Side-chain changes in a minibinder against a Gemella glutaredoxin domain-containing protein

The starting design is a 73-residue, three-helix minibinder that rests its first and third helices against a glutaredoxin domain-containing protein from Gemella. All structures and outcomes here are computed predictions, untested by experiment.

The target, possibly one domain of the full protein: MEYILYFAETCPDTAPFKEKLAELGITYKEVEVMSSLKNFKEFLFVRDTYTQFEGIRGNMKIGIPCLVISESECILELSELTKLK

The starting binder: GNMSKEEKKILRGFLDMFGVYYDNAKDSPKKQKAVEKGMKKLEEIAEKAKNEEELFQKMKKEEQKLVKFLKNN

Co-folded model of the target and the binder:
């Protein structure tokens, strides 16, 4: 499965997250969550179903950037990205 | 209310996003007040929007306005 990065250009955490992914040589499909309703709903589905969001949903947090690496696993923390290499 | 399940999820997503902006503005009562006004606008949009696309586009426009205000102040 291709990795997918969910992000918003207005989110300041996006740039450091992308920089680290590039440093690690990790490729991914980009989904900017504000670009369309389709993209927004796609992210909300991930946010609603992936267990990594249990402390995020309904707690005034959005959970982006988020790197989806499989059907059940995603990475929300910059420091966790090194686990991929 | 009478909002669909999907419309409620869209509203929640935007409210959580504005919550992040609120927390990031903790040192500025002016900015936090602007975020609160934006949240009320989101709820007004949710009450009046005719479909999911209109809901999303109007809420996106409010997010763009808020981000511009926060960046310029």
């Amino acid at each position: 499965m291709e990795y997918i990065l969910y992000f918003a250009e207005t989110c300041p955490d996006t740039a450091p997250f992308k920089e680290k992914l590039a440093e690690l040589g990790i490729t991914y499909k980009e989904v900017e969550v504000m670009s369309s309703l389709k993209n927004f709903k796609e992210f909300l589905f991930v946010r609603d179903t992936y267990t990594q969001f249990e402390g995020i949903r309904g707690n005034m947090k959005i959970g982006i950037p988020c790197l989806v690496i499989s059907e059940s696993e995603c990475i929300l923390e910059l420091s966790e990205l090194t686990k991929l290499k | 209310g009478n909002m669909s399940k999907e419309e409620k999820k869209i509203l929640r997503g935007f409210l959580d996003m504005f919550g992040v902006y609120y927390d990031n503005a903790k040192d500025s009562p002016k900015k936090q007040k602007a975020v609160e006004k934006g949240m009320k606008k989101l709820e007004e949009i949710a009450e009046k929007a005719k479909n999911e696309e209109e809901l999303f586009q109007k809420m996106k426009k409010e997010e763009q306005k808020l981000v511009k205000f926060l960046k310029n102040n």

In the middle of the interface, binder Ile10, Phe14, Met17 and Phe56 cover a hydrophobic patch formed by target Met34, Leu37 and Phe40. Around it, binder Lys9, Asp16 and Glu52 form salt bridges with target Asp48, Arg47 and Lys41, respectively. Each mutant is made from, and compared with, the best design so far, called the parent.

The first mutant changes binder Asp16 to Tyr in helix 1 and Lys60 to Leu in helix 3. Besides its salt bridge, Asp16 touches target Met60 and Lys61, while Lys60 lies against target Met34 and hydrogen-bonds to its backbone. This variant is predicted to be strongly affinity-lowering. The tyrosine rests on target Arg47 and the leucine on target Met34, but both polar links are gone, as are several contacts elsewhere. Losing those links is a plausible cause, though the two changes cannot be separated.

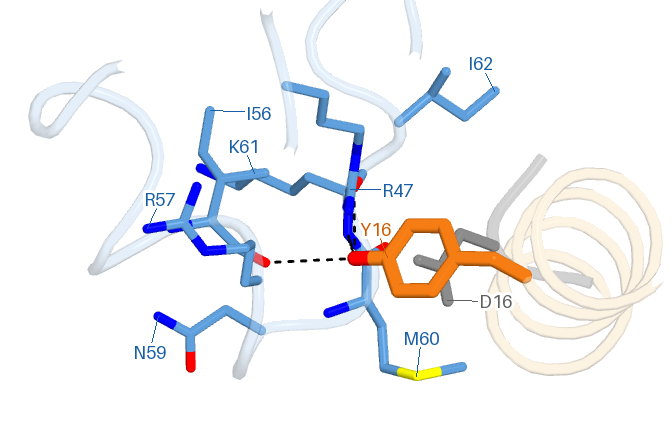
Binder Asp16 to Tyr, with the old side chain gray, the new one orange, and target residues, including Arg47, Met60 and Lys61, blue. Throughout, dashed lines are the polar contacts of just the one model drawn; the description keeps to bonds found in a majority of the models.

In helix 3, binder Phe56, which contacts target Met34, Ser36, Leu37 and Phe40, changes to Met. With this change, predicted affinity slips. Methionine reaches the same residues, so the contacts alone do not explain it; a flat, rigid ring may fill the patch better than a flexible chain.

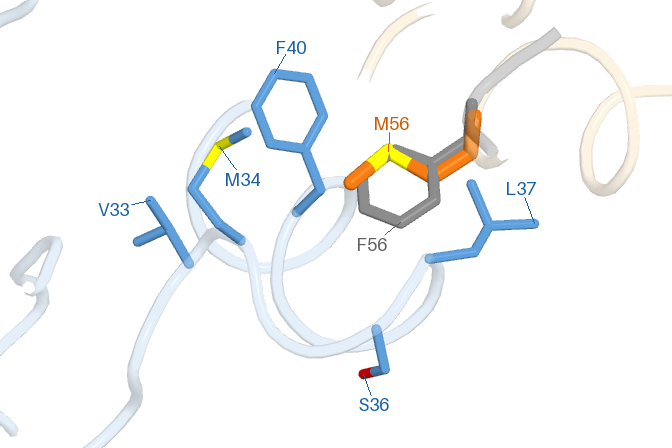
Binder Phe56 to Met beside target Met34, Ser36, Leu37 and Phe40.

Binder Glu6 to Trp replaces a helix 1 residue that only grazes target Lys41. The modelled interface is likely better than the parent's, and Trp6 is carried forward. The indole lies against target Lys41 and Leu44, probably covering the leucine and the hydrocarbon stretch of the lysine in a way glutamate cannot.

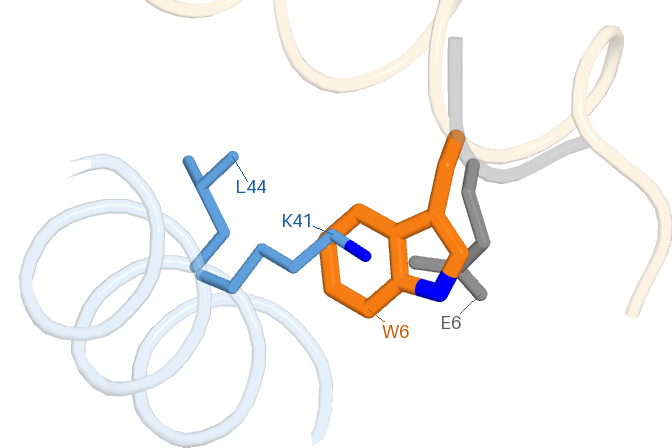
Binder Glu6 to Trp beside target Lys41 and Leu44.

The next mutant pairs binder Trp6 to Glu with Glu63 to Ile. Trp6 covers target Lys41 and Leu44, while Glu63, in helix 3, hydrogen-bonds to target Thr10 and touches target Met34. Relative to the parent, it is predicted to bind worse. The tryptophan's packing and the hydrogen bond disappear, and the isoleucine hardly reaches target Met34. Undoing the previous gain could be explanation enough, so the isoleucine's own effect is unknown.

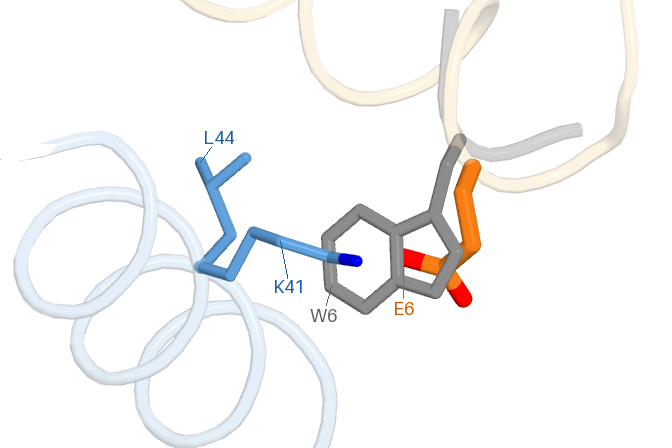
Binder Trp6 to Glu beside target Lys41 and Leu44.

Late in helix 1, binder Asn24, in marginal contact with target Pro12, changes to His. The model expects binding to rise, and His24 joins the parent. Its ring settles on the proline, a commonly favorable pairing that may explain the gain. Binder Met39 also picks up target Met60, and binder Glu63 adds packing against target Thr10.

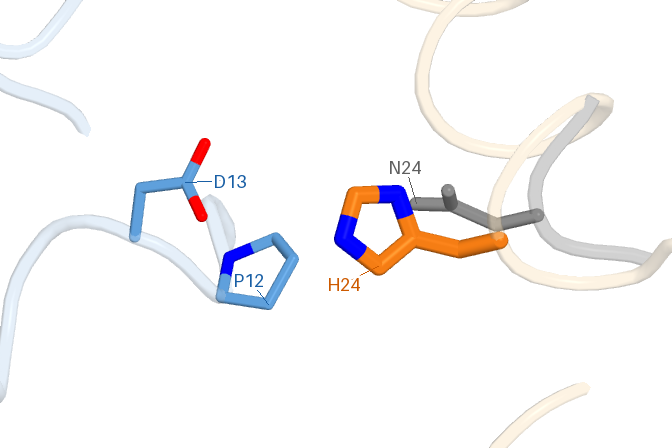
Binder Asn24 to His near target Pro12 and Asp13.

Binder Glu43 to Ile alters a helix 2 position with no consistent target contact. The predicted effect on binding is a reduction. Isoleucine makes no lasting contact either, so the interface offers no explanation, though an effect on the binder's own fold is possible.

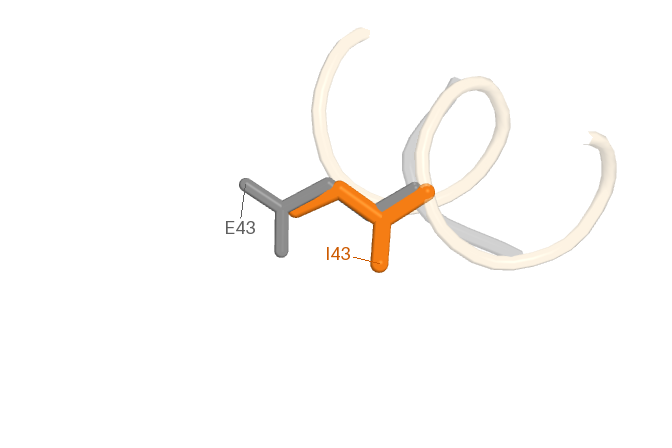
Binder Glu43 to Ile, with no target residue near enough to draw.

Binder Asp16 to His comes together with Glu52 to Ile in helix 3. In this parent, Asp16 pairs with target Arg47, touches target Met60 and Lys61, and hydrogen-bonds to that methionine's backbone; Glu52 pairs with target Lys41. The prediction classes this variant as sharply affinity-lowering. The histidine keeps only a hydrogen bond to target Arg47, and the isoleucine leans on target Leu37. Leaving both positive target residues without their acidic partners probably accounts for the drop, in unknown shares.

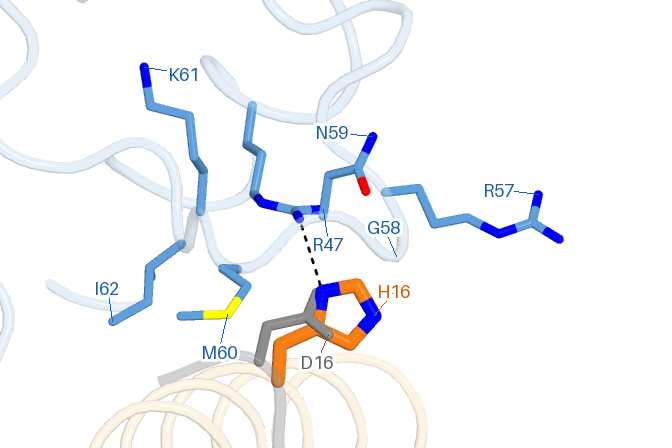
Binder Asp16 to His among target Arg47, Met60, Lys61 and Ile62.

Another mutant combines binder Ser4 to Thr, at a loop position without regular target contact, and Met17 to Leu, where helix 1 touches target Met34. With these changes, computed affinity climbs, and both are kept. The leucine contacts target Ile62 as well as Met34. Binder Asp16 also reaches target Ile62, and binder Val20 and Tyr21 close onto target Pro12. Since the threonine stays out of the interface, a snugger fit around the leucine is the likelier cause, but neither change is tested alone.

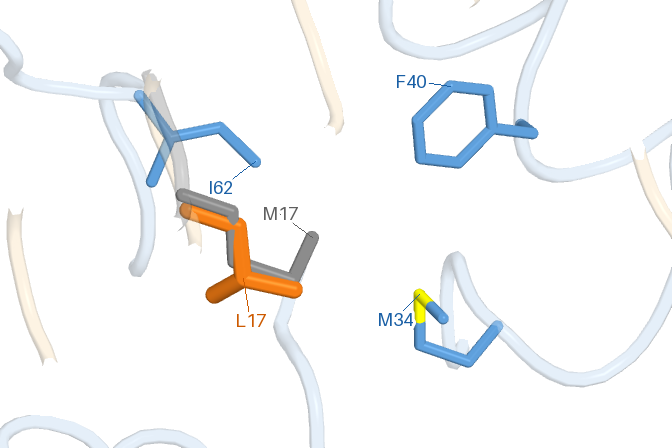
Binder Met17 to Leu beside target Met34, Phe40 and Ile62.

Binder Trp6 to Glu is now paired with Glu52 to Asp. Both old residues meet target Lys41, and the tryptophan also covers target Leu44. The predicted interface is likely worse than the parent's. Aspartate preserves the salt bridge, but the new glutamate only brushes the lysine, and binder Ile10 loses target Leu37. The missing indole is the simplest explanation, although the shorter acid may contribute.

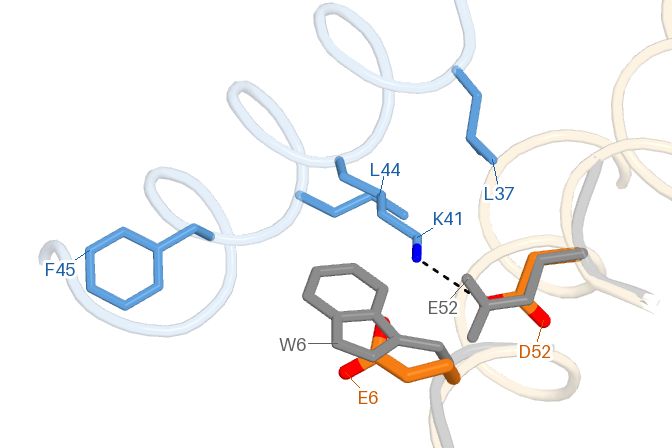
Binder Glu52 to Asp and Trp6 to Glu near target Leu37, Lys41 and Leu44.

Binder Ile10, which sits in helix 1 against target Leu37 and Phe40, changes to Met. Compared with the parent, this mutant is expected to bind worse. Methionine keeps both contacts and adds target Leu44, but binder Leu17 comes away from target Met34. The longer chain may gain reach at the expense of neighboring packing.

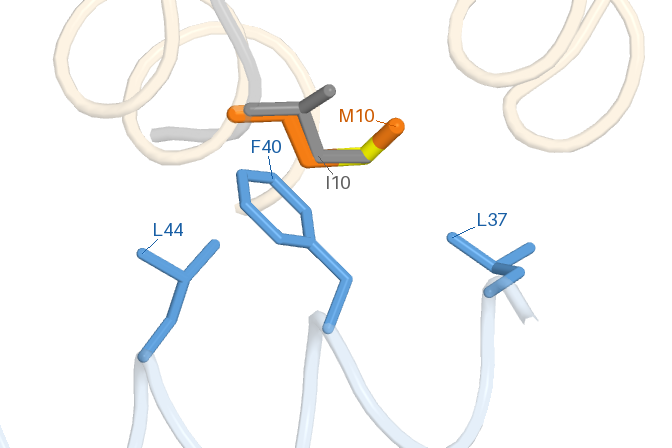
Binder Ile10 to Met beside target Leu37, Phe40 and Leu44.

Binder Trp6 to Asp and Glu52 to Met replace, respectively, the ring on target Lys41 and Leu44 and the acid paired with that lysine. For this pair, the model expects binding to fall. Aspartate scarcely meets the lysine, methionine lies on target Leu37 and Lys41 with no charge to offer, and binder Ile10 again loses target Leu37. The new packing apparently cannot make up for the ring and the salt bridge together.

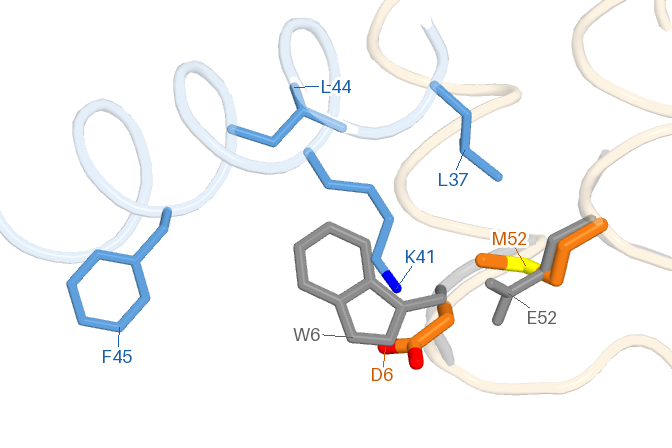
Binder Glu52 to Met and Trp6 to Asp near target Leu37, Lys41 and Leu44.

Binder Ile10 to Tyr revisits the position over target Leu37 and Phe40. Judged against the parent, the computed effect on binding is a large reduction. Tyrosine additionally touches target Lys41 and Leu44, but binder Trp6 loses target Leu44 and binder Leu17 loses target Met34. As with methionine, a longer side chain seems to displace its neighbors, and the bulky ring does so more severely.

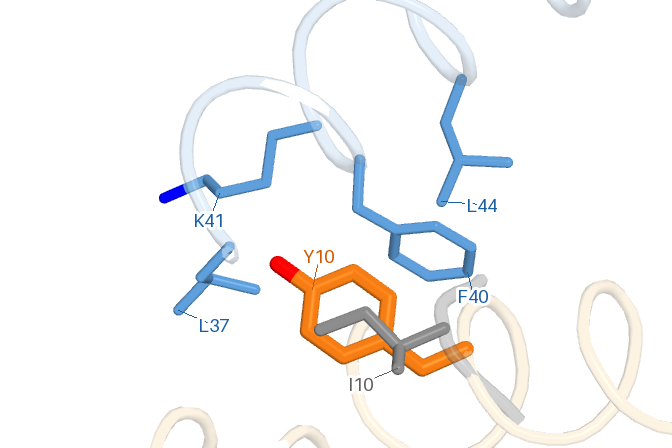
Binder Ile10 to Tyr beside target Leu37, Phe40, Lys41 and Leu44.

Midway along helix 1, binder Gly13, lightly touching target Phe40, Leu44 and Ile62, changes to Val. The variant is modelled as strongly affinity-lowering. Valine presses on target Phe40 and Leu44, while binder Ile10 loses target Leu37 and binder Asp16 loses target Lys61 and Ile62. Glycine probably lets the helix approach closely, whereas a branched side chain props it away.

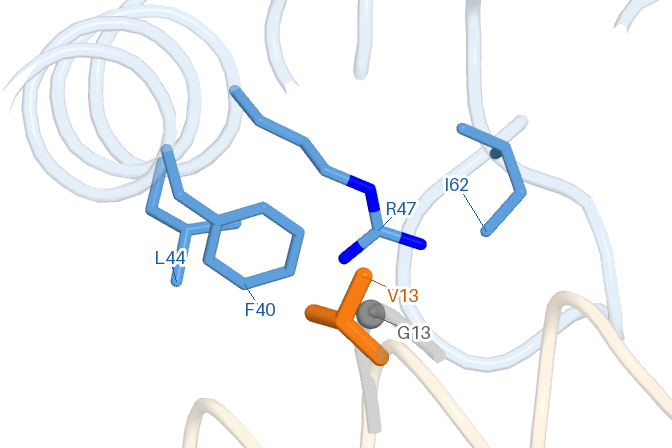
Binder Gly13 to Val among target Phe40, Leu44, Arg47 and Ile62.

Binder Asp16 to Trp is combined with Lys60 to Leu. The aspartate pairs with target Arg47 and touches the target loop from Met60 to Ile62; the lysine hydrogen-bonds to the backbone of target Met34. With both changes made, predicted affinity drops. Tryptophan lies against target Arg47, Lys61 and Ile62, and leucine against target Met34, while binder Val20 leaves target Pro12. Once more, packing seems a poor substitute for this pair of polar links.

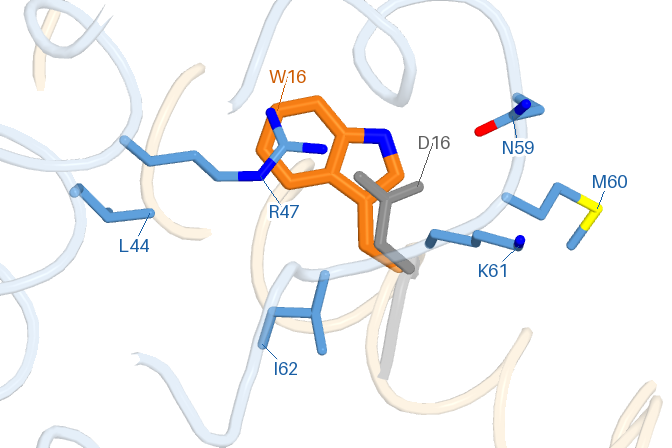
Binder Asp16 to Trp among target Arg47, Met60, Lys61 and Ile62.

Binder Val67 to Lys changes a helix 3 residue resting on target Thr10. The computed interface is likely far worse than the parent's. Lysine hydrogen-bonds to the threonine's backbone, but binder Val20 moves from target Pro12 to target Lys61, binder Tyr21 also loses the proline, and binder Met39 loses target Met60. Accommodating the long, charged chain may shift the binder, costing more than the hydrogen bond returns.

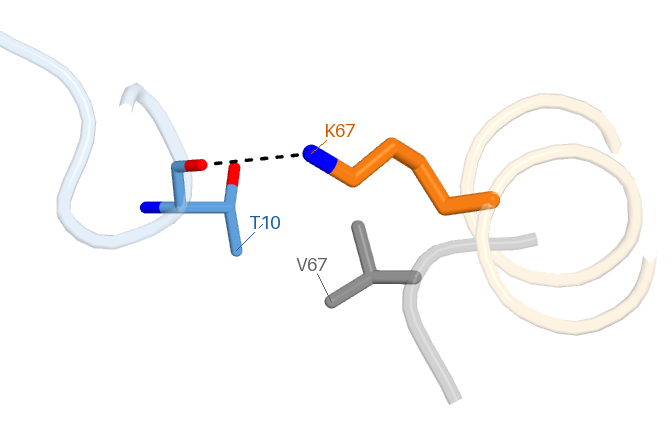
Binder Val67 to Lys beside target Thr10.

In helix 1, binder Arg12 to Gln accompanies Tyr21 to Trp. The arginine only skims target Arg47, while the tyrosine lies on target Thr10 and Pro12 and hydrogen-bonds to the threonine. Relative to the parent, predicted binding is weaker. The glutamine and binder Asp16 gain contact with target Gly58, but the tryptophan loses the hydrogen bond and most of the packing, and binder Val20 leaves target Pro12. A poorly fitting indole is a reasonable suspect, though the glutamine's part is unresolved.

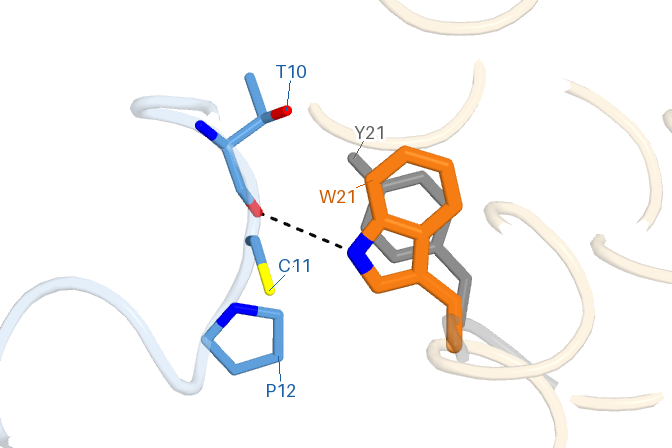
Binder Tyr21 to Trp near target Thr10, Cys11 and Pro12.

The best design overall carries Ser4 to Thr, Glu6 to Trp, Met17 to Leu and Asn24 to His. It is predicted to bind far better than the start, and its interface is modelled with confidence.

Its sequence: GNMTKWEKKILRGFLDLFGVYYDHAKDSPKKQKAVEKGMKKLEEIAEKAKNEEELFQKMKKEEQKLVKFLKNN

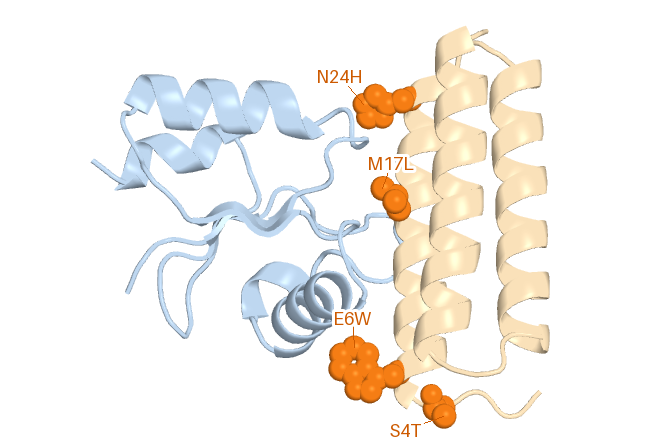
The final complex, with the target pale blue, the binder pale orange, and side chains that differ from the start as orange spheres.

Against this target, the predictions favor a closely fitted hydrophobic center over target Met34, Leu37, Phe40 and Ile62. On the binder, that means Ile10, an aromatic Phe56, probably Leu17, and a tiny Gly13 where helix 1 passes close; Phe14 also packs there but is never varied. At the edges they favor rings: binder Trp6 on target Lys41 and Leu44, binder His24 on target Pro12 and, less certainly, binder Tyr21 on target Thr10 and Pro12. Compact, nonpolar binder Val67 suits target Thr10.

They also favor keeping binder Asp16 and Glu52 as acids facing target Arg47 and Lys41, and binder Lys60 and Glu63 as hydrogen-bond partners for target Met34 and Thr10, although that evidence comes entirely from paired changes. The things to avoid are trading those polar links for hydrophobic bulk, lengthening the side chains at binder positions 10 and 13, and putting lysine at binder position 67. In these models, a residue that gains contacts while its neighbors lose theirs tends to make the design worse.